A histidine on a short helix is the landmark of this site on aspartate 1-decarboxylase, with exposed backbone groups around it and a mix of acidic and basic side chains nearby. The binder was a 77-residue minibinder made of two helices joined by a loop. All structures and binding effects here were computed by a prediction model, and none was measured in a lab.

Target sequence: MQLNMLKGKLHQARVTQTELEYEGSCAIDLDLLEAVGIHEYEQIHVYNIENGERFVTYAIIGERGSRMISMNGAAAHKCNEGDRVIICAYAGVPESELGEFQPRLAYLDADNRITQRRGSIPLQVA

Starting binder: LAELRRELAELKAELERRFAARRAFVAQQRAENGGLLEIPRGSPANRAYKAAKAISRRIIRRINQLEREIEELERQQ

Structure prediction before any mutation:
């Protein structure tokens, strides 16, 4: 069985710009993309913490070291500059390979600096 | 090092004020346009909006530069 698994996540990334007139996409600092294993043109899911919007787009390369996250085209209707978002990519993983599978998780501060990296999410305590 | 950290804090605060101001402007535009962000092309408001976005991008670049300088100084310790 092929499972659709969380491959990579930028947690609480900060939207640094919105560009309604730019070709639809999400431009992300290449350092951030590499940290979580997201590739150019890869489908990503964006969850906006500030307004509850959820949408799908694709990643394009932003200038390395810029810490930019730009919501372009129609995505600009769903976000404001300064919003915190969760950016996720998913991949098909054969069930037989789950023992080796580990997502790449990066946790960001308000300036999109990576403050922590993880390969798993701690148990949620009731 | 203290002076750099103070400048960094000031720039971060300025960026937050600029984000808040644009959020308010965008909210008004959306309210006038059925929830969609629409700003008339060529309008004084559109020119000001674009200029303000450019300023925020420059502030972000300066924040990034200061953080690198601070990290380098801390490594020299």
């Amino acid at each position: 069985m092929q499972l659709n698994m969380l491959k990579g996540k930028l947690h609480q990334a900060r939207v640094t710009q919105t560009e309604l007139e730019y070709e639809g996409s999400c431009a992300i600092d290449l350092d951030l993309l590499e940290a979580v294993g997201i590739h150019e043109y890869e489908q990503i899911h964006v969850y906006n913490i500030e307004n509850g919007e959820r949408f799908v787009t694709y990643a394009i390369i932003g200038e390395r070291g810029s810490r930019m996250i730009s919501m372009n085209g129609a995505a600009a209707h769903k976000c404001n500059e300064g919003d915190r978002v969760i950016i996720c990519a998913y991949a098909g993983v054969p069930e037989s390979e789950l023992g080796e599978f580990q997502p790449r998780l990066a946790y960001l501060d308000a300036d999109n600096r990576i403050t922590q990296r993880r390969g798993s999410i701690p148990l949620q305590v009731a | 090092l203290a002076e750099l950290r103070r400048e960094l804090a000031e720039l971060k605060a300025e960026l937050e004020r600029r984000f808040a101001a644009r959020r308010a402007f965008v909210a008004q535009q959306r309210a006038e346009n059925g929830g969609l962000l629409e700003i008339p092309r060529g309008s004084p408001a559109n020119r000001a909006y674009k200029a303000a976005k450019a300023i925020s991008r420059r502030i972000i670049r300066r924040i990034n530069q200061l953080e690198r300088e601070i990290e380098e100084l801390e490594r020299q310790q």

Each design was built on, and compared with, the best one so far, which I call the reference.

The first design was F19Y/L37D. Binder F19, on helix 1, had rested against target R14, E81 and G82, while L37, in the loop, made a backbone hydrogen bond to target H77. Predicted affinity fell sharply. The binder could not be placed reliably, so there were no new contacts to interpret, and either edit could have been responsible.

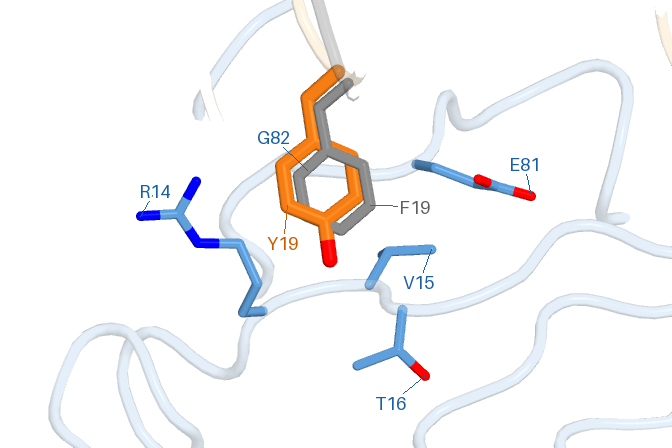
F19Y near target R14, E81 and G82, with the old side chain in gray, the new one in orange and target residues in blue. Here and below, any dashes link polar atoms that lie close in one sampled model; the text follows the consensus of the predictions, so the two can differ.

R22K/L37F changed the same loop residue along with binder R22, which had lain against target E81 and formed a salt bridge with it. The pair was expected to reduce affinity greatly, and no dependable binding mode emerged. Lysine's shorter reach or phenylalanine's bulk might have been the cause.

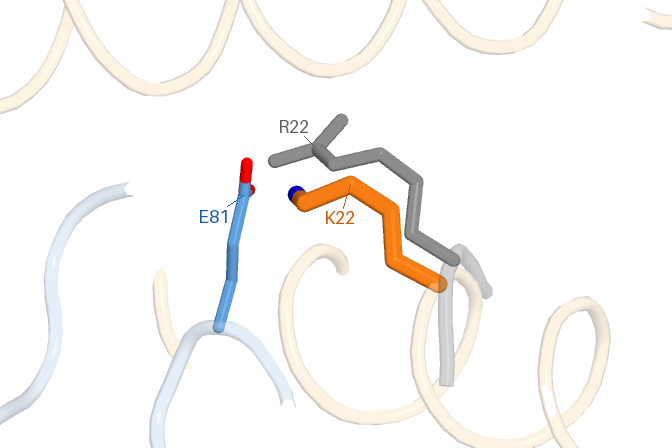
R22K beside target E81.

In L37I/K50Y, the leucine bonded to target H77 was replaced together with K50, a helix 2 residue that only grazed target E21. Predicted affinity rose, and this became the reference. I37 kept the backbone bond and added packing against target L20, while Y50 brushed target L20 and E21. Binder K53 also gained a hydrogen bond to target T18 and switched its salt bridge from target E19 to E81. Better nonpolar cover of L20 was a plausible reason, though the credit could not be divided between the edits.

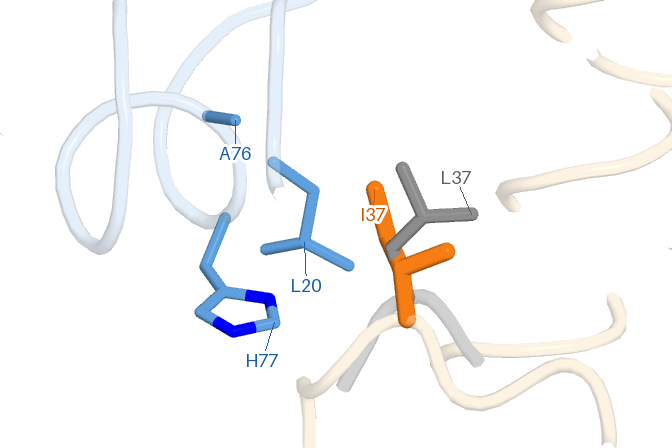
L37I with target L20, A76 and H77.

E16Q altered the helix 1 glutamate that formed a salt bridge with target R14. Predicted affinity dropped steeply, and the model found no convincing complex. Glutamine is about the same size as glutamate but neutral, which suggested that the charge itself mattered.

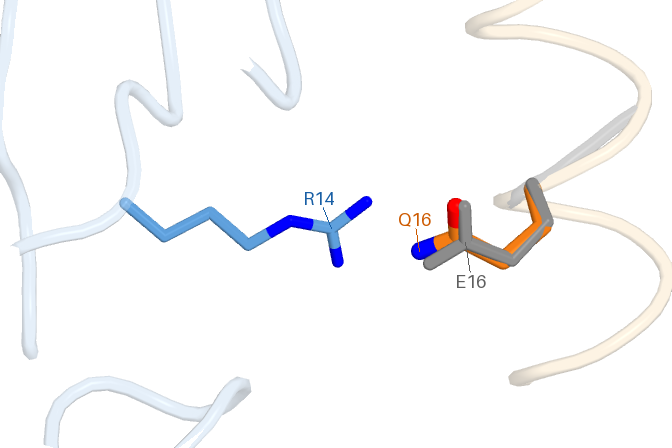
E16Q laid onto the reference pose, next to target R14.

F19Y was then tried alone, at a ring that now touched target E81 and G82. It was expected to reduce affinity substantially. Y19 still touched both and reached target R14 too, so the contacts did not explain the loss. One possibility was that the hydroxyl had to shed water without finding a hydrogen-bond partner.

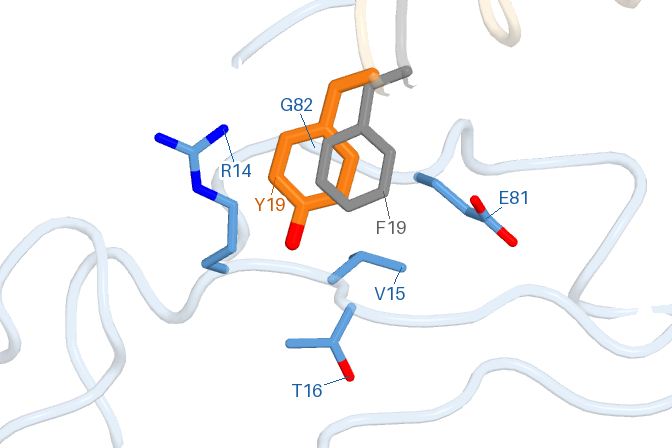
F19Y among target R14, T16, E81 and G82.

R30F/N64Y put an aromatic residue on each helix. Binder R30 had hydrogen-bonded to target N80 and the backbone of A76, H77 and C79, while binder N64 sat against target S66 and bonded to its backbone. The result was a large fall in predicted affinity, with no trustworthy pose. Phenylalanine cannot donate arginine's hydrogen bonds, a likely cost, although the tyrosine may have contributed.

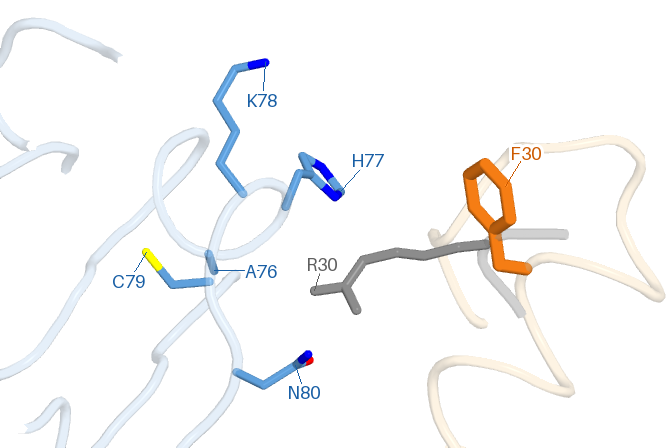
R30F superimposed on the reference pose, with target A76 through N80.

Next came E16Y/I37V. Binder E16 had paired with target R14, and I37 had touched target L20 while bonding through its backbone to H77. Predicted affinity fell a long way, and the binder's position became uncertain. Losing the negative charge fitted the E16Q result, and the smaller valine may also have covered L20 less well.

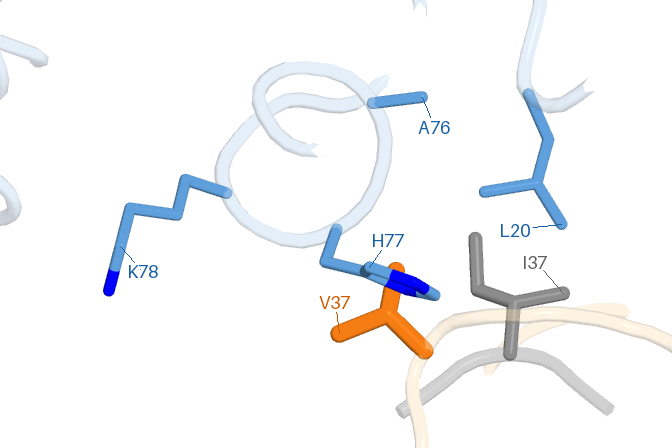
I37V overlaid on the reference pose, near target L20 and H77.

F19Q exchanged the ring lying on target E81 and G82 for a flexible amide. This edit was expected to reduce affinity severely, and it left no reliable complex to inspect. Glycine has no side chain, so G82 probably offered a flat patch that a ring covered better than glutamine could.

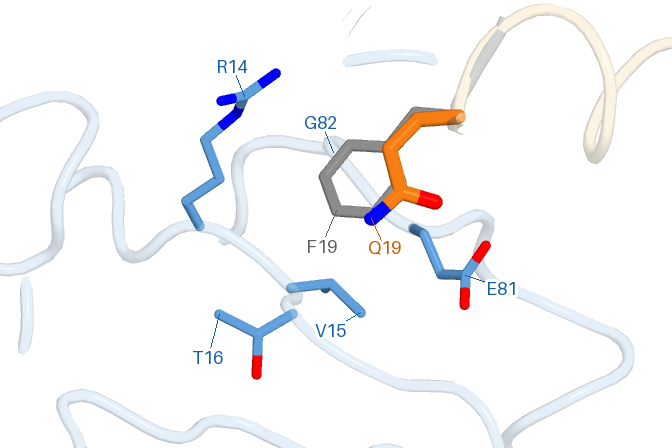
F19Q placed on the reference pose, with target R14, E81 and G82.

R30K/N64Y returned to the binder arginine that bonded to target A76, H77, C79 and N80, and to the asparagine on target S66. Predicted affinity fell heavily, with no clear docking arrangement. Keeping a positive charge at position 30 was therefore insufficient in this pairing, but N64Y remained a possible culprit in both designs that carried it.

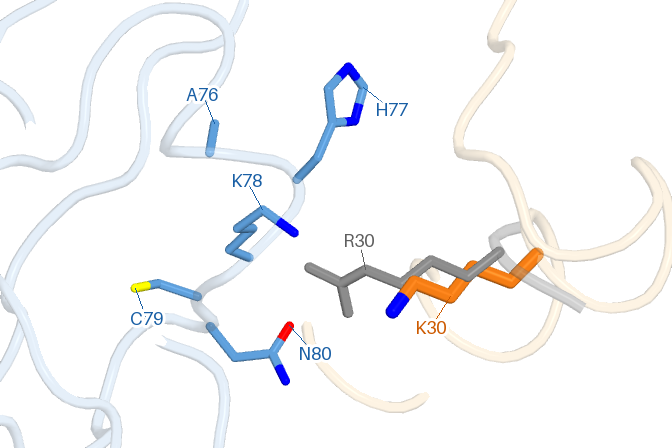
R30K laid onto the reference pose beside target A76, H77, C79 and N80.

Y50F removed the hydroxyl from the binder tyrosine that lightly touched target L20 and E21. Predicted affinity fell sharply. F50 had no consistent contact with the target, while binder F19 regained its contact with target R14. The hydroxyl evidently mattered to the prediction, but such light contacts did not explain why.

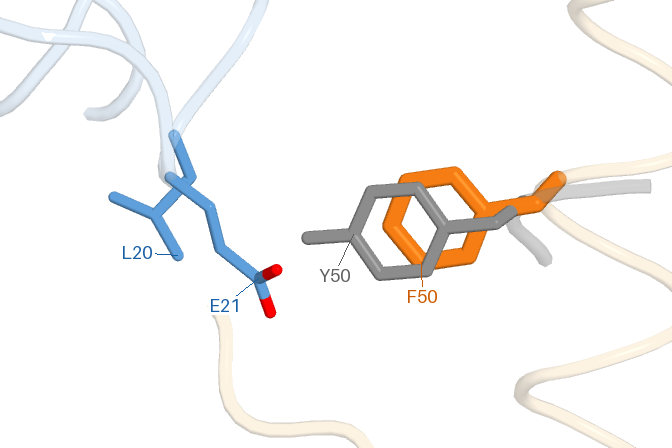
Y50F near target L20 and E21.

F19W put a larger ring where phenylalanine had met target E81 and G82. The edit was expected to enhance affinity and was carried into the reference. W19 retained those contacts and extended to target R14 and T16. Taken with the tyrosine and glutamine results, this suggested that the patch suited a broad, mostly nonpolar face without a projecting hydroxyl or amide.

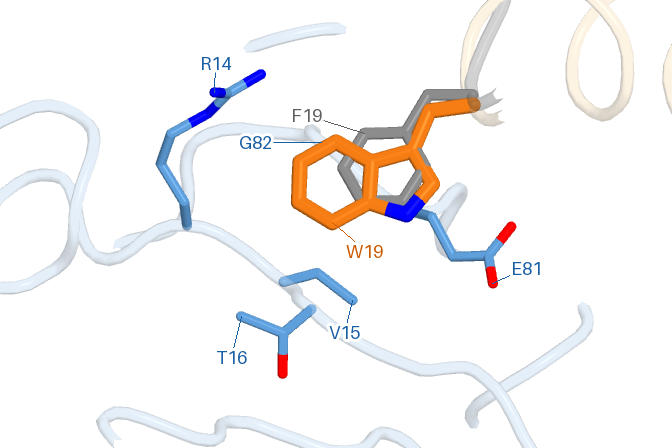
F19W with target R14, T16, E81 and G82.

K12P/R30M edited helix 1 in two places. Binder K12 had formed a salt bridge with target D111 while sitting near the like-charged R113. In this reference, binder R30 bonded to target N80 and the backbone of H77 and C79. Predicted affinity fell far below the reference, and the pose was unresolved. Proline tends to break helices and methionine cannot replace arginine's hydrogen bonds, so both edits were suspects.

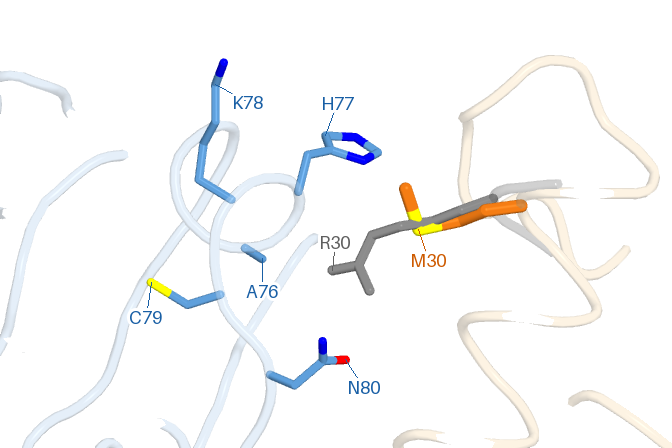
R30M alongside target H77, C79 and N80.

R41K/E67P involved the binder's loop residue R41, which paired with target E21, and its helix 2 residue E67, which paired with target R67 and R113. Together the edits were expected to reduce affinity markedly. K41 preserved its salt bridge, whereas P67 lost the charge pairing and only skimmed R113. Elsewhere, binder R57 gained contact with target Q17, and binder K12 was no longer close to R113. The proline seemed the likelier cause, through lost charge or a distorted helix, but it was not tested alone.

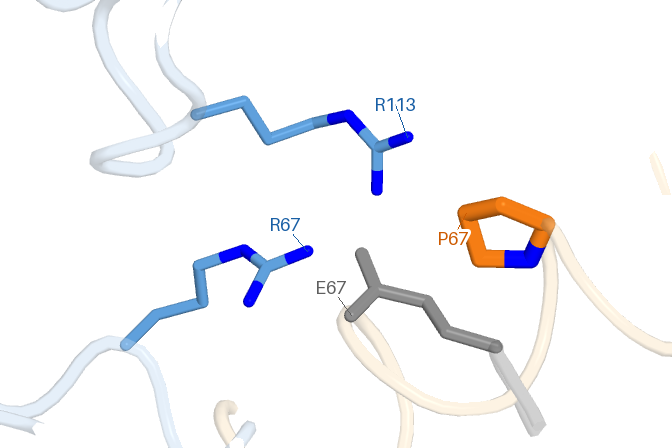
E67P facing target R67 and R113.

I60Q/N64R changed neighboring turns of helix 2. I60 had made only glancing contact with target T16 and Q17, and N64 had touched target S66 and bonded to its backbone. Predicted affinity rose, and both edits joined the reference. Q60 formed a hydrogen bond to the backbone of T16, while binder R64 stayed against S66 without the old bond. A polar side chain may have suited the exposed backbone at T16 better than isoleucine did, although neither edit was isolated.

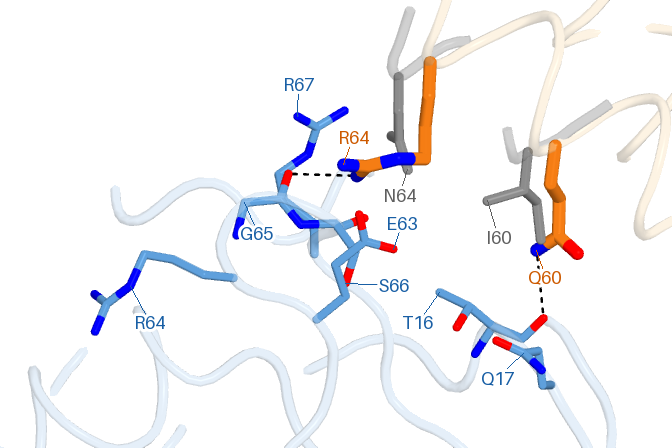
I60Q/N64R with target T16, Q17 and E63 through R67.

R30K/L36F changed two binder residues around target H77. L36 had leaned on the histidine, and R30 had bonded to its backbone as well as to target A76, C79 and N80. A large fall in predicted affinity followed. K30 kept only the bond to H77, F36 made no stable contact, and binder R22 stopped packing against target E81. Lysine's single amino group probably could not span the acceptors reached by arginine's broad guanidinium, and the phenylalanine may have added to the loss.

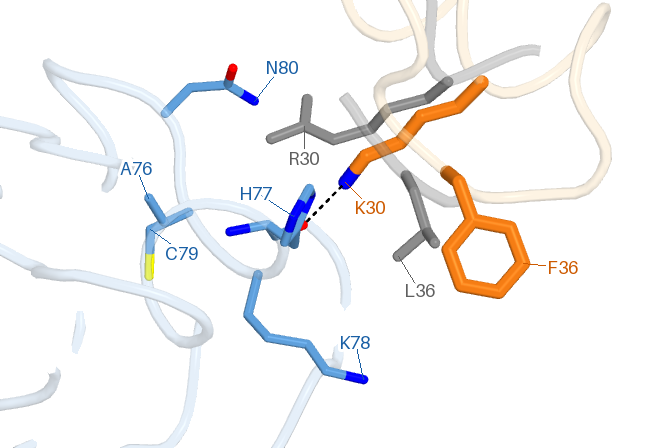
R30K/L36F around target A76 through N80.

L36F/R64Q replaced the binder leucine on target H77 and the binder arginine on target S66. This design was expected to reduce affinity. F36 did contact H77 here, and Q64 touched S66 and bonded to its backbone, but binder R30 lost its bond to target A76. The bulkier ring may have disturbed R30, and restoring a bond to S66 brought no net gain.

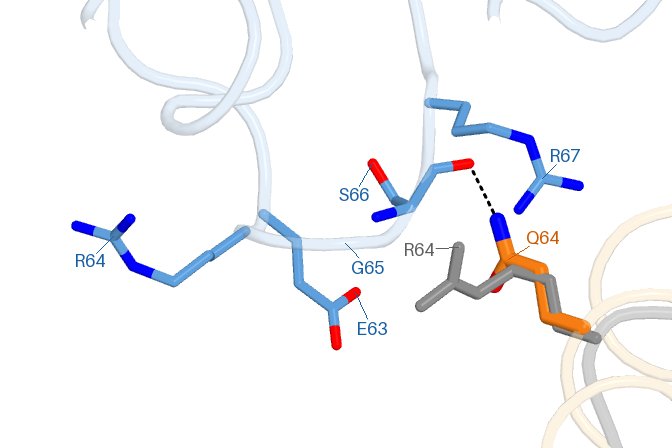
Binder R64Q beside target G65, S66 and R67.

R30K/R64Q changed the binder arginine bonded to target A76, H77, C79 and N80, plus the one resting on target S66. Predicted affinity fell. K30 lay against H77 and bonded only to its backbone, while Q64 bonded to the backbone of S66. Binder R22 again lost its packing on target E81, and binder E67 came near the like-charged target D111. The thinner hydrogen-bond network at position 30 was a reasonable explanation, though R64Q could have shared the blame.

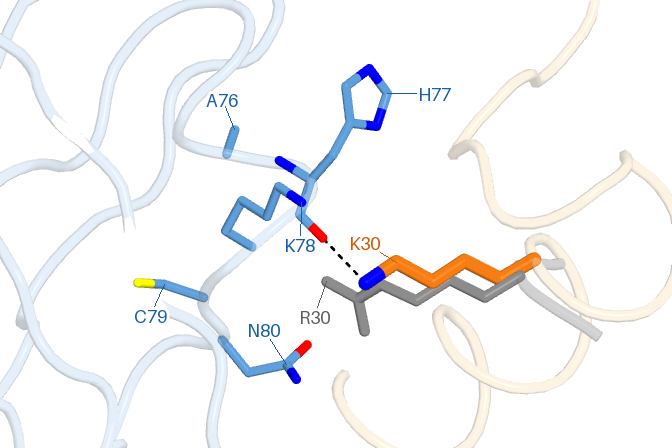
R30K with target A76, H77, C79 and N80.

The best design overall was thus F19W/L37I/K50Y/I60Q/N64R. Its predicted affinity was far above that of the starting binder, and its interface was modelled with confidence.

Final binder: LAELRRELAELKAELERRWAARRAFVAQQRAENGGLIEIPRGSPANRAYYAAKAISRRIQRRIRQLEREIEELERQQ

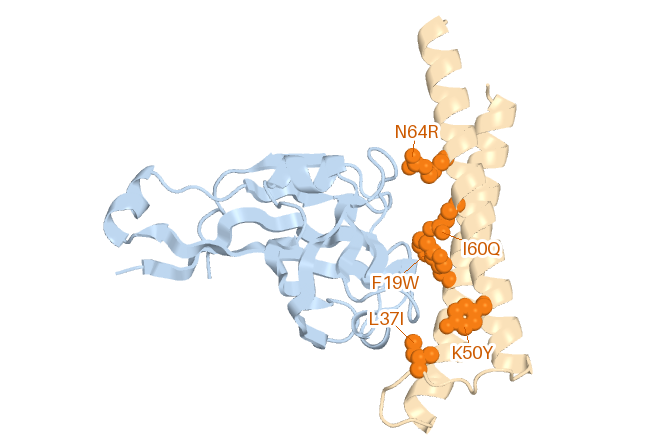
The whole final complex, with the target in pale blue, the binder in pale orange and side chains that differ from the start as orange spheres.

For a binder to this site, the predictions favored a helix 1 with a negative charge at position 16 facing target R14, tryptophan at 19 across target R14, T16, E81 and G82, and arginine at 30 bonding to the backbone around target H77. Single edits supported the first two choices. Every replacement of R30 lowered predicted affinity, but always alongside another edit.

In the loop, the favored residues were aliphatic, with L36 on target H77 and I37 reaching target L20. On helix 2, the predictions preferred tyrosine to phenylalanine at 50, and favored Q60 with R64 as a pair against target T16 and S66. Salt bridges completed the modelled interface: binder K12 to target D111, R22 and K53 to target E81, R57 to target E19, and E67 to target R67 and R113.

The predictions argued against neutralizing position 16, putting tyrosine or glutamine at 19, and removing the hydroxyl at 50. On the weaker evidence of paired edits, they also disfavored lysine in place of arginine at 22 or 30, phenylalanine at 36 or 37, tyrosine or glutamine at 64, and proline in either helix.